Biochemist: How do you grip a surface with so little side chain to hold? This site on sulfopyruvate decarboxylase is a helix rich in glycine and alanine, bordered by larger greasy residues and scattered charges.

The target sequence: MKAIFNKLNYKLNEHANEIHDVFKLHGIDFATGVPCGVQKNIIYNLINDPDIIHISATREAEAIGIAAGAYLAGKKPVVYMQNSGLFNCSNDIASLLIPYKIPIFLSITWRGCPGEDAPQHLITGKATISLLKSINIPYFVIEKSNRNDIINKLSLLFEKMEINQVPVVILLKRGWNK

The starting minibinder: MRRRYSLDEVLERLVRYARRFAEDGDSDESRDDLERLVRGFSIALFVVFPDEPDEVRELIEEFLRLIRR

A model of the two together, with the target as the first chain:
Amino acid sequence: MKAIFNKLNYKLNEHANEIHDVFKLHGIDFATGVPCGVQKNIIYNLINDPDIIHISATREAEAIGIAAGAYLAGKKPVVYMQNSGLFNCSNDIASLLIPYKIPIFLSITWRGCPGEDAPQHLITGKATISLLKSINIPYFVIEKSNRNDIINKLSLLFEKMEINQVPVVILLKRGWNK
Amino acid sequence: MRRRYSLDEVLERLVRYARRFAEDGDSDESRDDLERLVRGFSIALFVVFPDEPDEVRELIEEFLRLIRR
């Protein structure tokens, strides 16, 4: 029991560590958000990195405001949240970040993606992609991925973010780190 | 060797953004966005420049003056 649990935790940390390495490579030095369990190891690395300033938010719209402020203060921020939080702050993204060219990297847990059997998530799951497309946010889905897929997808998003000065999204499916 | 921004460089960025916000600032949506930004900016500045609280406060007050016209 414990040995299997420890191997699973090691595997979860391995992919979270790969994401963290790409964040550091591309200069992420500020982190905020509303925590969720799917991202716990990503968030753990952000909190425990001495080169990253971390502050918790109580709501996703607050996290967007904090990250926008950090960007104006010369930082390169990441914001973590669940996709329900994306709906809660979609106006802040569409009316503050996009028109004023505030580039924020968003790490979003995708509940209710195709193949999920929890009926309460099906509508918001389908709506997540539609929302991102309707406001033209560049995004990639991170699912059962290897190191190279993670590095390539995140690096492309950082490039788009920097070139176009727009927010970008990774969508993390449940099981992404397996 | 801090390559990012001094507080003076942050002020220069704020002036550019404040002008854009002021041009748009007559709508109810723009005021809500600005209020969220001002709150978030205040929090972020004190965390980013923890040893310069008086200078941060002056920057926040200047930003407020610029976006309120």
């Amino acid at each position: 029991m414990k040995a299997i649990f420890n191997k699973l935790n090691y595997k979860l940390n391995e992919h979270a560590n790969e994401i963290h390495d790409v964040f550091k490579l591309h200069g992420i030095d500020f982190a905020t958000g509303v925590p969720c369990g799917v991202q716990k190891n990503i968030i753990y690395n952000l909190i425990n990195d001495p080169d990253i300033i971390h502050i918790s938010a109580t709501r996703e719209a607050e996290a967007i405001g904090i990250a926008a402020g950090a960007y104006l203060a010369g930082k390169k921020p990441v914001v973590y949240m669940q996709n329900s939080g994306l709906f809660n702050c979609s106006n802040d993204i569409a009316s503050l970040l996009i028109p004023y060219k505030i580039p924020i990297f968003l790490s979003i847990t995708w509940r209710g993606c195709p193949g999920e059997d929890a009926p309460q998530h099906l509508i918001t799951g389908k709506a997540t992609i539609s929302l991102l497309k309707s406001i033209n946010i560049p995004y990639f889905v991170i699912e059962k991925s290897n190191r190279n897929d993670i590095i390539n997808k995140l690096s492309l998003l950082f490039e788009k973010m920097e070139i176009n000065q727009v927010p970008v999204v990774i969508l993390l499916k449940r099981g992404w780190n397996k | 060797m801090r390559r990012r921004y001094s507080l003076d460089e942050v002020l220069e960025r704020l002036v550019r953004y404040a002008r854009r916000f002021a041009e748009d600032g007559d709508s109810d949506e723009s005021r809500d966005d600005l209020e969220r930004l001002v709150r978030g900016f205040s929090i972020a500045l004190f965390v980013v420049f923890p040893d310069e609280p008086d200078e941060v406060r002056e920057l926040i007050e200047e930003f407020l003056r610029l976006i309120r016209r």

Structural biologist: The binder lays two helices across it. All structures and binding effects here are model predictions, and experiments might show something different.

Biochemist: The first round swaps the binder's tyrosine 17 to isoleucine, arginine 20 to phenylalanine, arginine 36 to glutamate and glycine 40 to glutamate. What happens?

Structural biologist: The set is expected to enhance affinity. Ile17 keeps the target's Leu72 and Tyr100 but leaves Ile102, while Phe20 rests on Tyr100 without arginine's backbone hydrogen bonds. Position 36 gives up the target's Asp92, and both new glutamates pair with its Arg59. Glu40 also covers target Glu62 and Gly65, plausibly filling space glycine left empty. No swap can take sole credit, and all four enter the template, the best design so far.

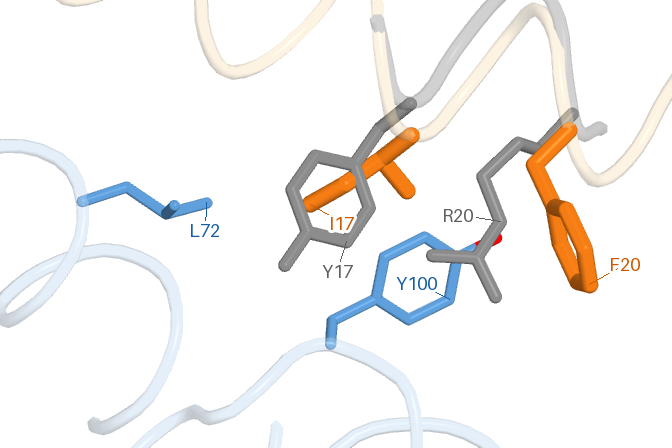
Tyrosine 17 to isoleucine and arginine 20 to phenylalanine, with old side chains gray, new ones orange, and target Leu72 and Tyr100 blue. These views use one predicted model apiece and draw its polar contacts as dashes; some don't hold up in repeat predictions, and the text doesn't count them.

Biochemist: What about arginine 13 to methionine, leucine 14 to valine, glutamate 40 to asparagine and phenylalanine 49 to isoleucine?

Structural biologist: Those are expected to reduce affinity sharply, and no reliable binding mode emerges. Methionine cannot copy Arg13's hydrogen bond to the target's Leu72 backbone, nor asparagine the salt bridge to its Arg59. The other swaps shrink groups beside target Leu72 and Ala73. Any could contribute.

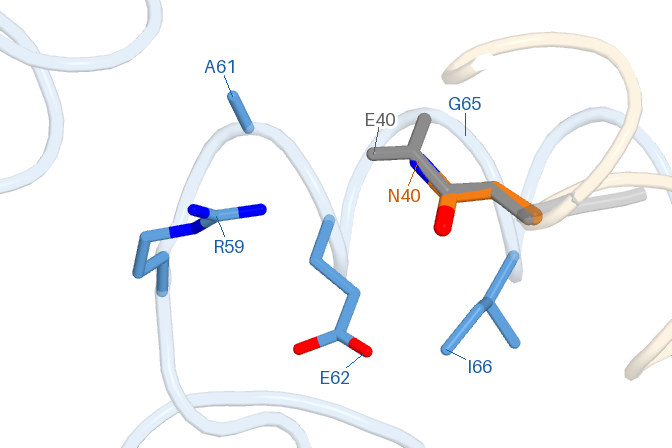
Glutamate 40 to asparagine, near target Arg59, Glu62, Gly65 and Ile66.

Biochemist: And phenylalanine 21 to leucine, glutamate 36 to leucine and phenylalanine 41 to aspartate?

Structural biologist: Again affinity is expected to fall steeply, with the placement uncertain. In the template, Phe21 meets the target's Tyr100, Glu36 pairs with its Arg59, and Phe41 covers its Gly65, Ala68, Gly69 and Leu72. Burying a charge on that nonpolar patch looks costly, though this round doesn't isolate it.

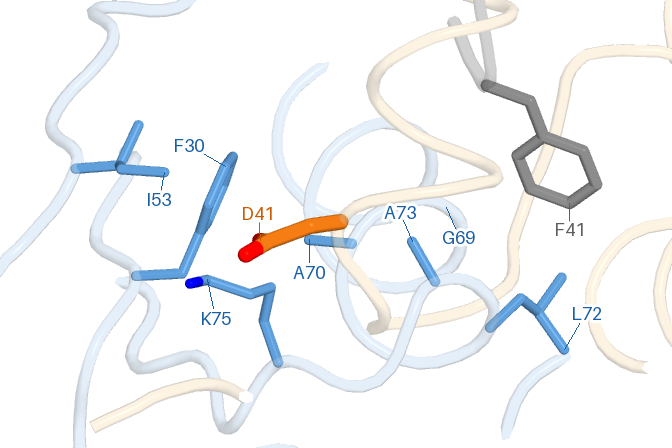
Phenylalanine 41 to aspartate, overlaid on the earlier pose near target Gly69, Leu72 and Ala73.

Biochemist: Arginine 13 to isoleucine, alone?

Structural biologist: That one swap is expected to reduce affinity greatly, leaving no dependable pose. The target's Leu72 lies near the end of a helix, where backbone carbonyls often lack partners. Arginine both leans on that residue and donates a hydrogen bond to its backbone. Isoleucine's side chain cannot donate, which may explain the loss.

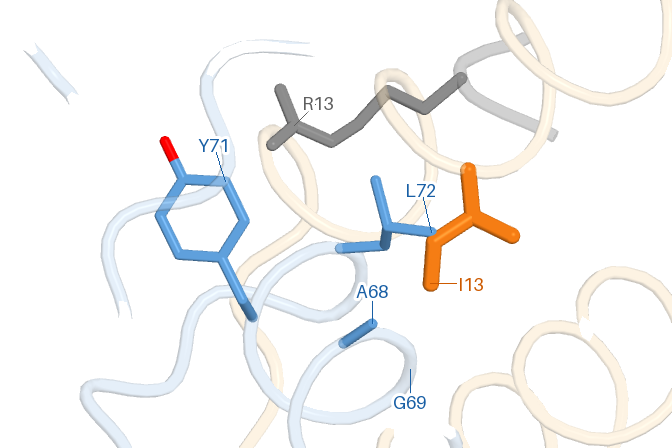
Arginine 13 to isoleucine, overlaid on the earlier pose beside target Tyr71 and Leu72.

Biochemist: How does leucine 11 to arginine fare?

Structural biologist: It is expected to enhance affinity, and it joins the template. Neither residue at this first-helix position makes lasting contact with the target. The binder's Val47 gains contact with target Ile55, but the contacts don't really explain the improvement.

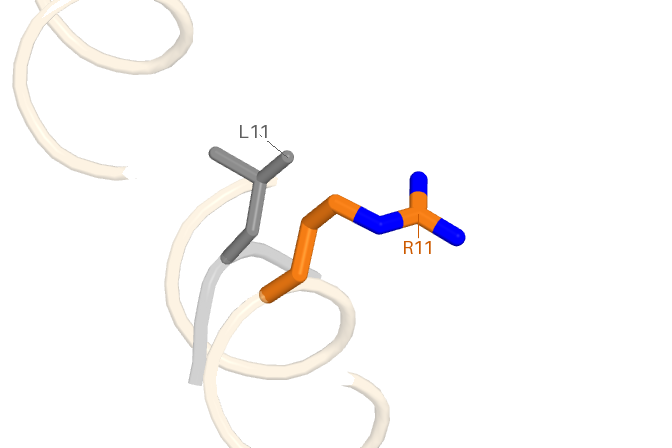
Leucine 11 to arginine, with no target residue close enough to draw.

Biochemist: Isoleucine 17 to tryptophan?

Structural biologist: The swap is expected to reduce affinity, so isoleucine stays. Tryptophan keeps the target's Tyr100 but trades Leu72 for Leu96. Farther off, the binder's Arg3 and Tyr5 lose hydrogen bonds to target Lys75 and Ala73, while Arg13 gains one to Tyr71. Perhaps a compact side chain sits better between Leu72 and Tyr100.

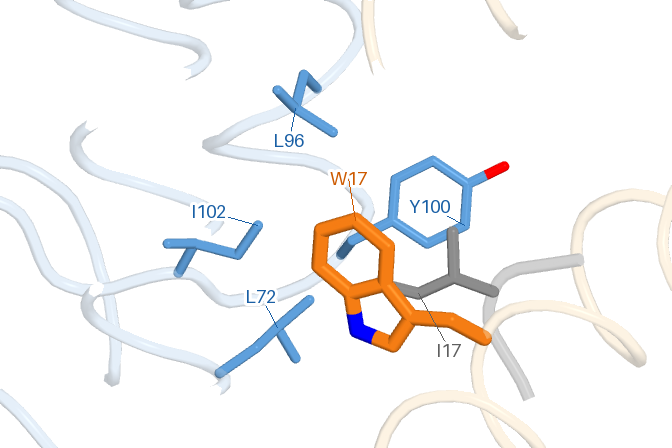
Isoleucine 17 to tryptophan, among target Leu72, Leu96, Tyr100 and Ile102.

Biochemist: What does leucine 45 to proline do?

Structural biologist: It is expected to reduce affinity severely, and the binder finds no convincing position. Leu45 only grazes the target's Gly69 and Ala73, so its bulk may matter mainly in supporting the binder's second helix. Proline removes that bulk and also tends to break helices.

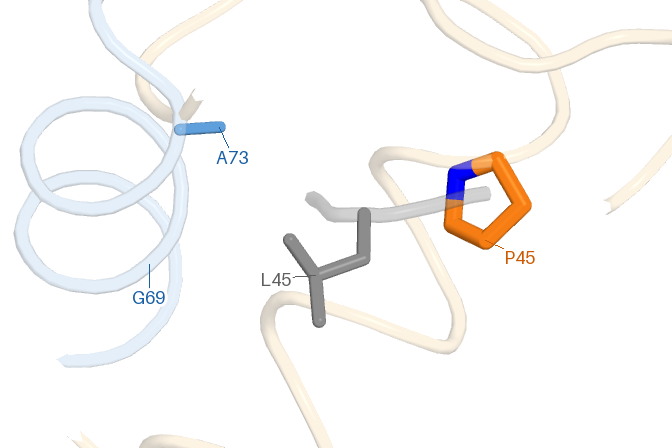
Leucine 45 to proline, overlaid on the earlier pose by target Gly69 and Ala73.

Biochemist: Take tyrosine 5 to phenylalanine, arginine 13 to threonine and glutamate 40 to alanine.

Structural biologist: Together they are expected to reduce affinity markedly. In the binder's opening loop, Phe5 loses the target's Leu72 and the backbone hydrogen bond with Ala73. Thr13 touches Leu72 without bonding to it, and Ala40 gives up target Arg59 and Glu62. Several polar links vanish at once, so the blame can't be divided.

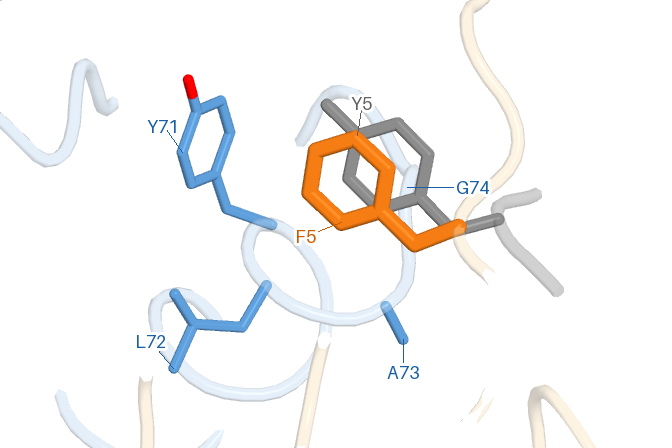
Tyrosine 5 to phenylalanine, beside target Leu72, Ala73 and Gly74.

Biochemist: Suppose we swap methionine 1 to leucine, leucine 14 to valine and phenylalanine 49 to leucine.

Structural biologist: Expect reduced affinity. Position 1 stays marginal, and Val14 actually settles against the target's Leu72. But Leu49 lets go of target Ala73, and the binder's Arg3 and Tyr5 lose their backbone bonds. A looser hold around Ala73 may outweigh gains elsewhere.

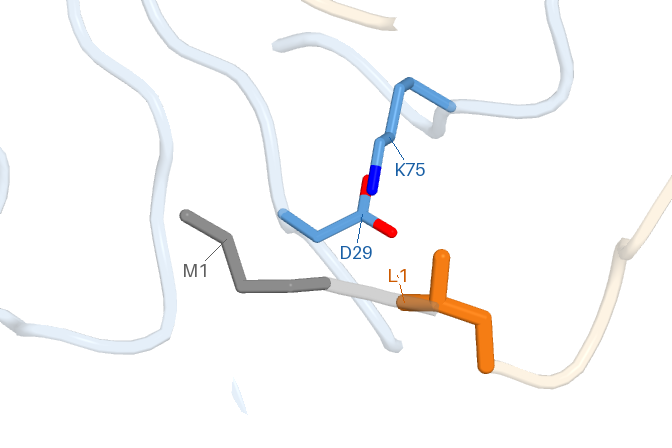
Methionine 1 to leucine, near target Asp29 and Lys75.

Biochemist: And arginine 13 to tyrosine by itself?

Structural biologist: Affinity is expected to drop substantially. The ring still lies against the target's Leu72, but the hydrogen bond to that backbone disappears, as do those from the binder's Arg3 and Tyr5. Contact alone apparently cannot replace arginine's flexible reach and donor groups.

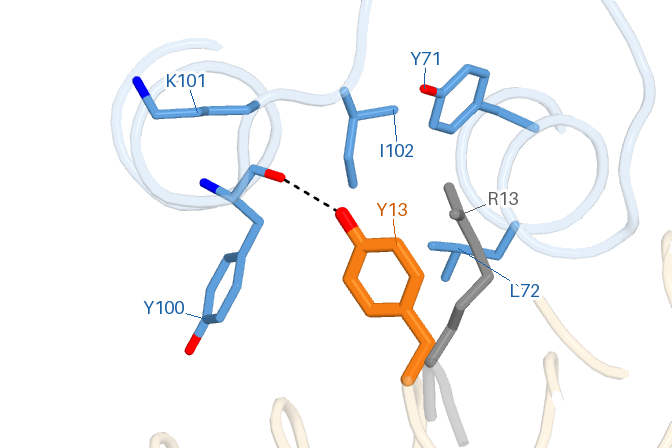
Arginine 13 to tyrosine, near target Tyr71, Leu72 and Tyr100.

Biochemist: What about leucine 45 to alanine?

Structural biologist: This is expected to reduce affinity heavily. Ala45 just brushes the target's Ala73, and the binder shifts, with Arg13 gaining target Tyr71 and Gly74 while the opening loop loses its backbone bonds. Alanine suits helices, so proline's helix breaking probably isn't the whole story. Leucine's bulk seems to hold the binding face in shape.

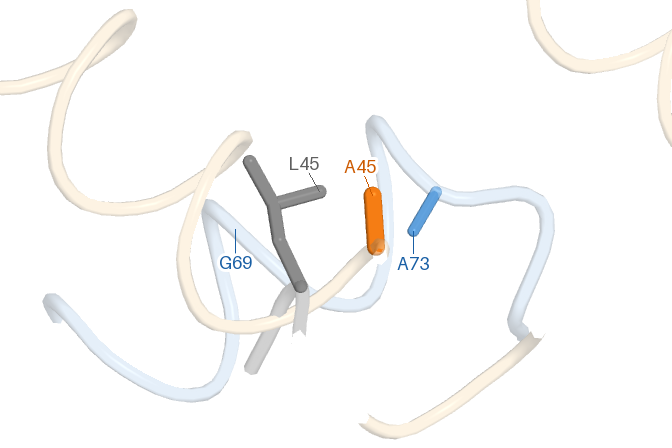
Leucine 45 to alanine, opposite target Gly69 and Ala73.

Biochemist: Now tyrosine 5 to phenylalanine, phenylalanine 21 to serine and isoleucine 43 to glutamine?

Structural biologist: The trio is expected to reduce affinity. Phe5 keeps tyrosine's contacts this time. Ser21 hardly reaches the target's Tyr100, and Gln43 exchanges target Ile55 for a hydrogen bond to Glu62. The binder's Arg13 also loses its bond to Leu72. The new polar contact apparently doesn't repay those losses.

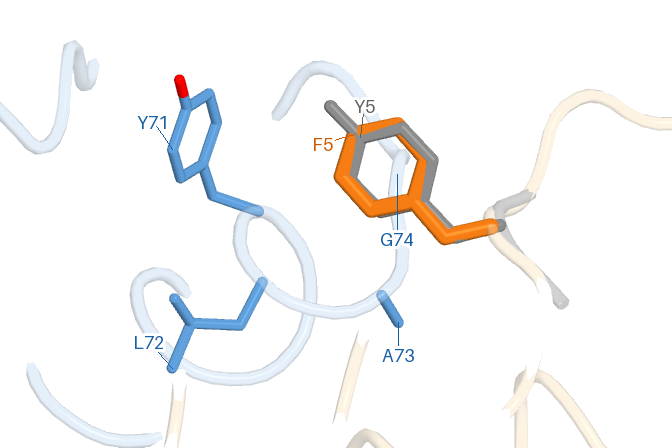
Tyrosine 5 to phenylalanine, alongside target Tyr71, Leu72, Ala73 and Gly74.

Biochemist: Arginine 4 to glutamine, tyrosine 5 to alanine and phenylalanine 41 to histidine?

Structural biologist: A large reduction in affinity is expected, without a trustworthy pose. Arg4 only skims the target, but alanine removes the ring lying along its Leu72, Ala73 and Gly74, and histidine brings polarity to the patch around its Gly69. Either could be responsible.

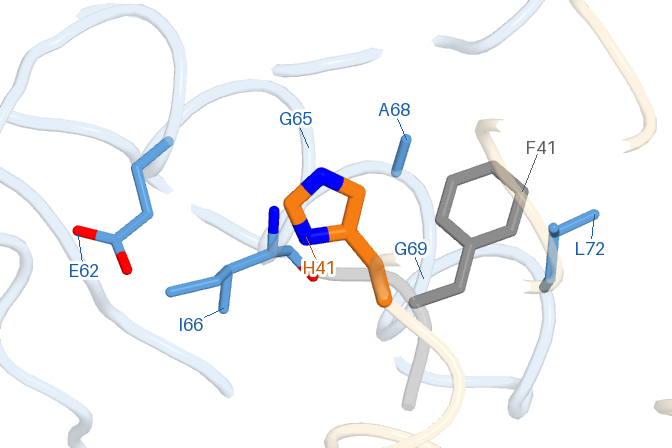
Phenylalanine 41 to histidine, facing target Gly65, Ala68, Gly69 and Leu72.

Biochemist: How about phenylalanine 20 to arginine, glutamate 36 to arginine and glutamate 58 to alanine?

Structural biologist: These are expected to enhance affinity, and the template takes all three. The restored Arg20 bonds to the target's Pro99 backbone while still touching Tyr100, and Arg36 pairs with target Asp92 in place of Arg59. Position 58, in the third helix, stays off the interface. Arg13 adds a bond to target Tyr71, while the binder's Arg3 and Tyr5 lose their backbone bonds, so those look dispensable. The reversals suggest that the first round's gain came from Ile17 or Glu40, though neither is isolated.

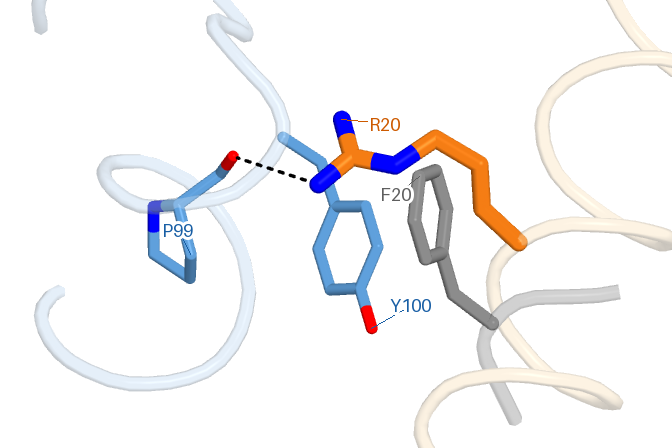
Phenylalanine 20 to arginine, beside target Pro99 and Tyr100.

Biochemist: And isoleucine 17 to tryptophan with leucine 37 to histidine and valine 47 to alanine?

Structural biologist: That combination is expected to reduce affinity. Trp17 again leaves the target's Leu72 for Leu96, which the binder's Phe21 no longer touches. His37 keeps Leu96 but offers it a more polar partner, and Ala47 rests on target Ile55. The result agrees with tryptophan's earlier showing, though the others may contribute.

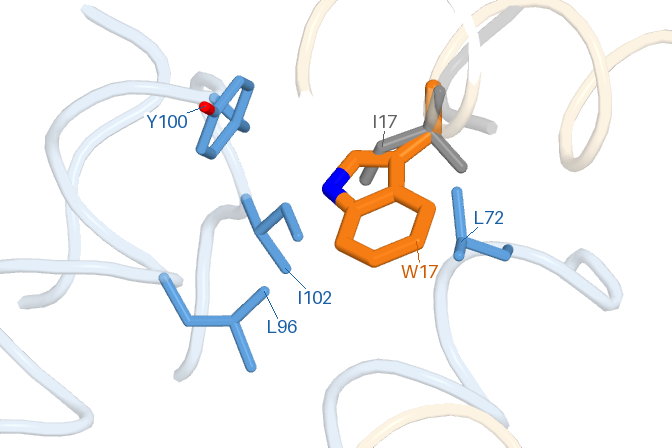
Isoleucine 17 to tryptophan, shown with target Leu72, Leu96 and Tyr100.

Biochemist: What of arginine 2 to valine, arginine 13 to valine, glutamate 40 to tyrosine and valine 48 to tyrosine?

Structural biologist: They are expected to reduce affinity drastically, and no credible complex forms. Arg2 is peripheral, but Val13 cannot make arginine's bonds to the target's Tyr71 and Leu72. The tyrosines may also crowd the interface, position 40 against target Gly65 and Ile66, and position 48 against Phe30, Ala73 and Lys75.

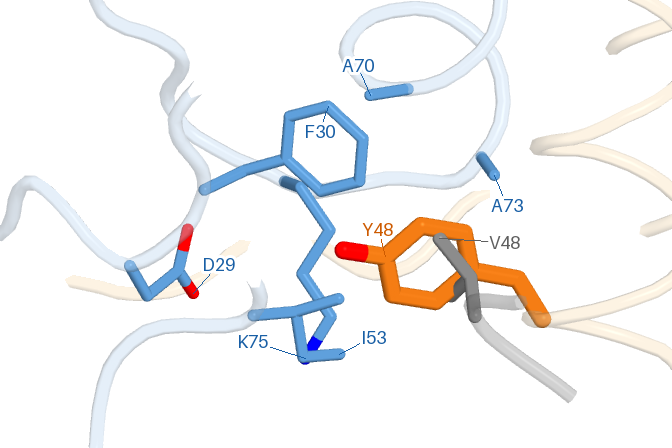
Valine 48 to tyrosine, near target Phe30, Ala73 and Lys75.

Biochemist: Which design comes out best overall?

Structural biologist: The template from round fourteen, which differs from the start by Arg11, Ile17, Glu40 and Ala58. Its predicted interface is confident, and its expected affinity is far above the starting design's.

Its sequence: MRRRYSLDEVRERLVRIARRFAEDGDSDESRDDLERLVREFSIALFVVFPDEPDEVRALIEEFLRLIRR

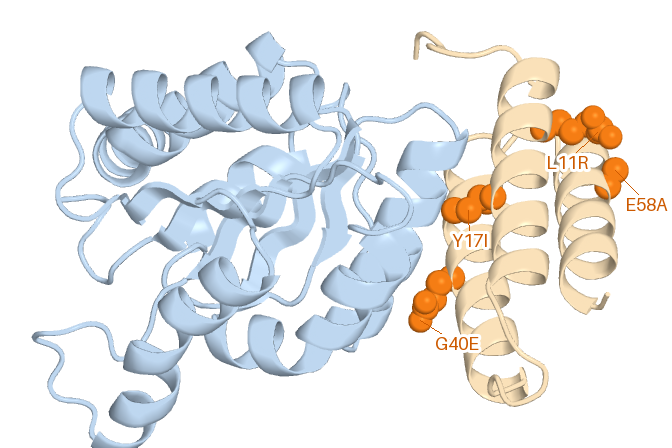
The final complex, with the target pale blue, the binder pale orange and the changed side chains as orange spheres.

Biochemist: So what does this target want from a binder?

Structural biologist: The predictions favor a nonpolar center edged with hydrogen bond donors. Most clearly, they favor binder Arg13 reaching the target's Tyr71 and Leu72 backbone, since every design replacing it fares far worse. They also favor compact Ile17 between target Leu72 and Tyr100, and Leu45 as a likely structural support.

With less certainty, because the swaps come in groups, they favor binder Phe41 over the target's Ala68 and Gly69, Phe21 and Leu37 against its Leu96, Val48 and Phe49 by its Ala73, and Glu40 along its Glu62, Gly65 and Ile66. At the rim, binder Arg20 suits the target's Pro99 backbone and Arg36 its Asp92. The predictions argue against losing Arg13, putting tryptophan at 17, shrinking Leu45, or bringing polar side chains onto the greasy center.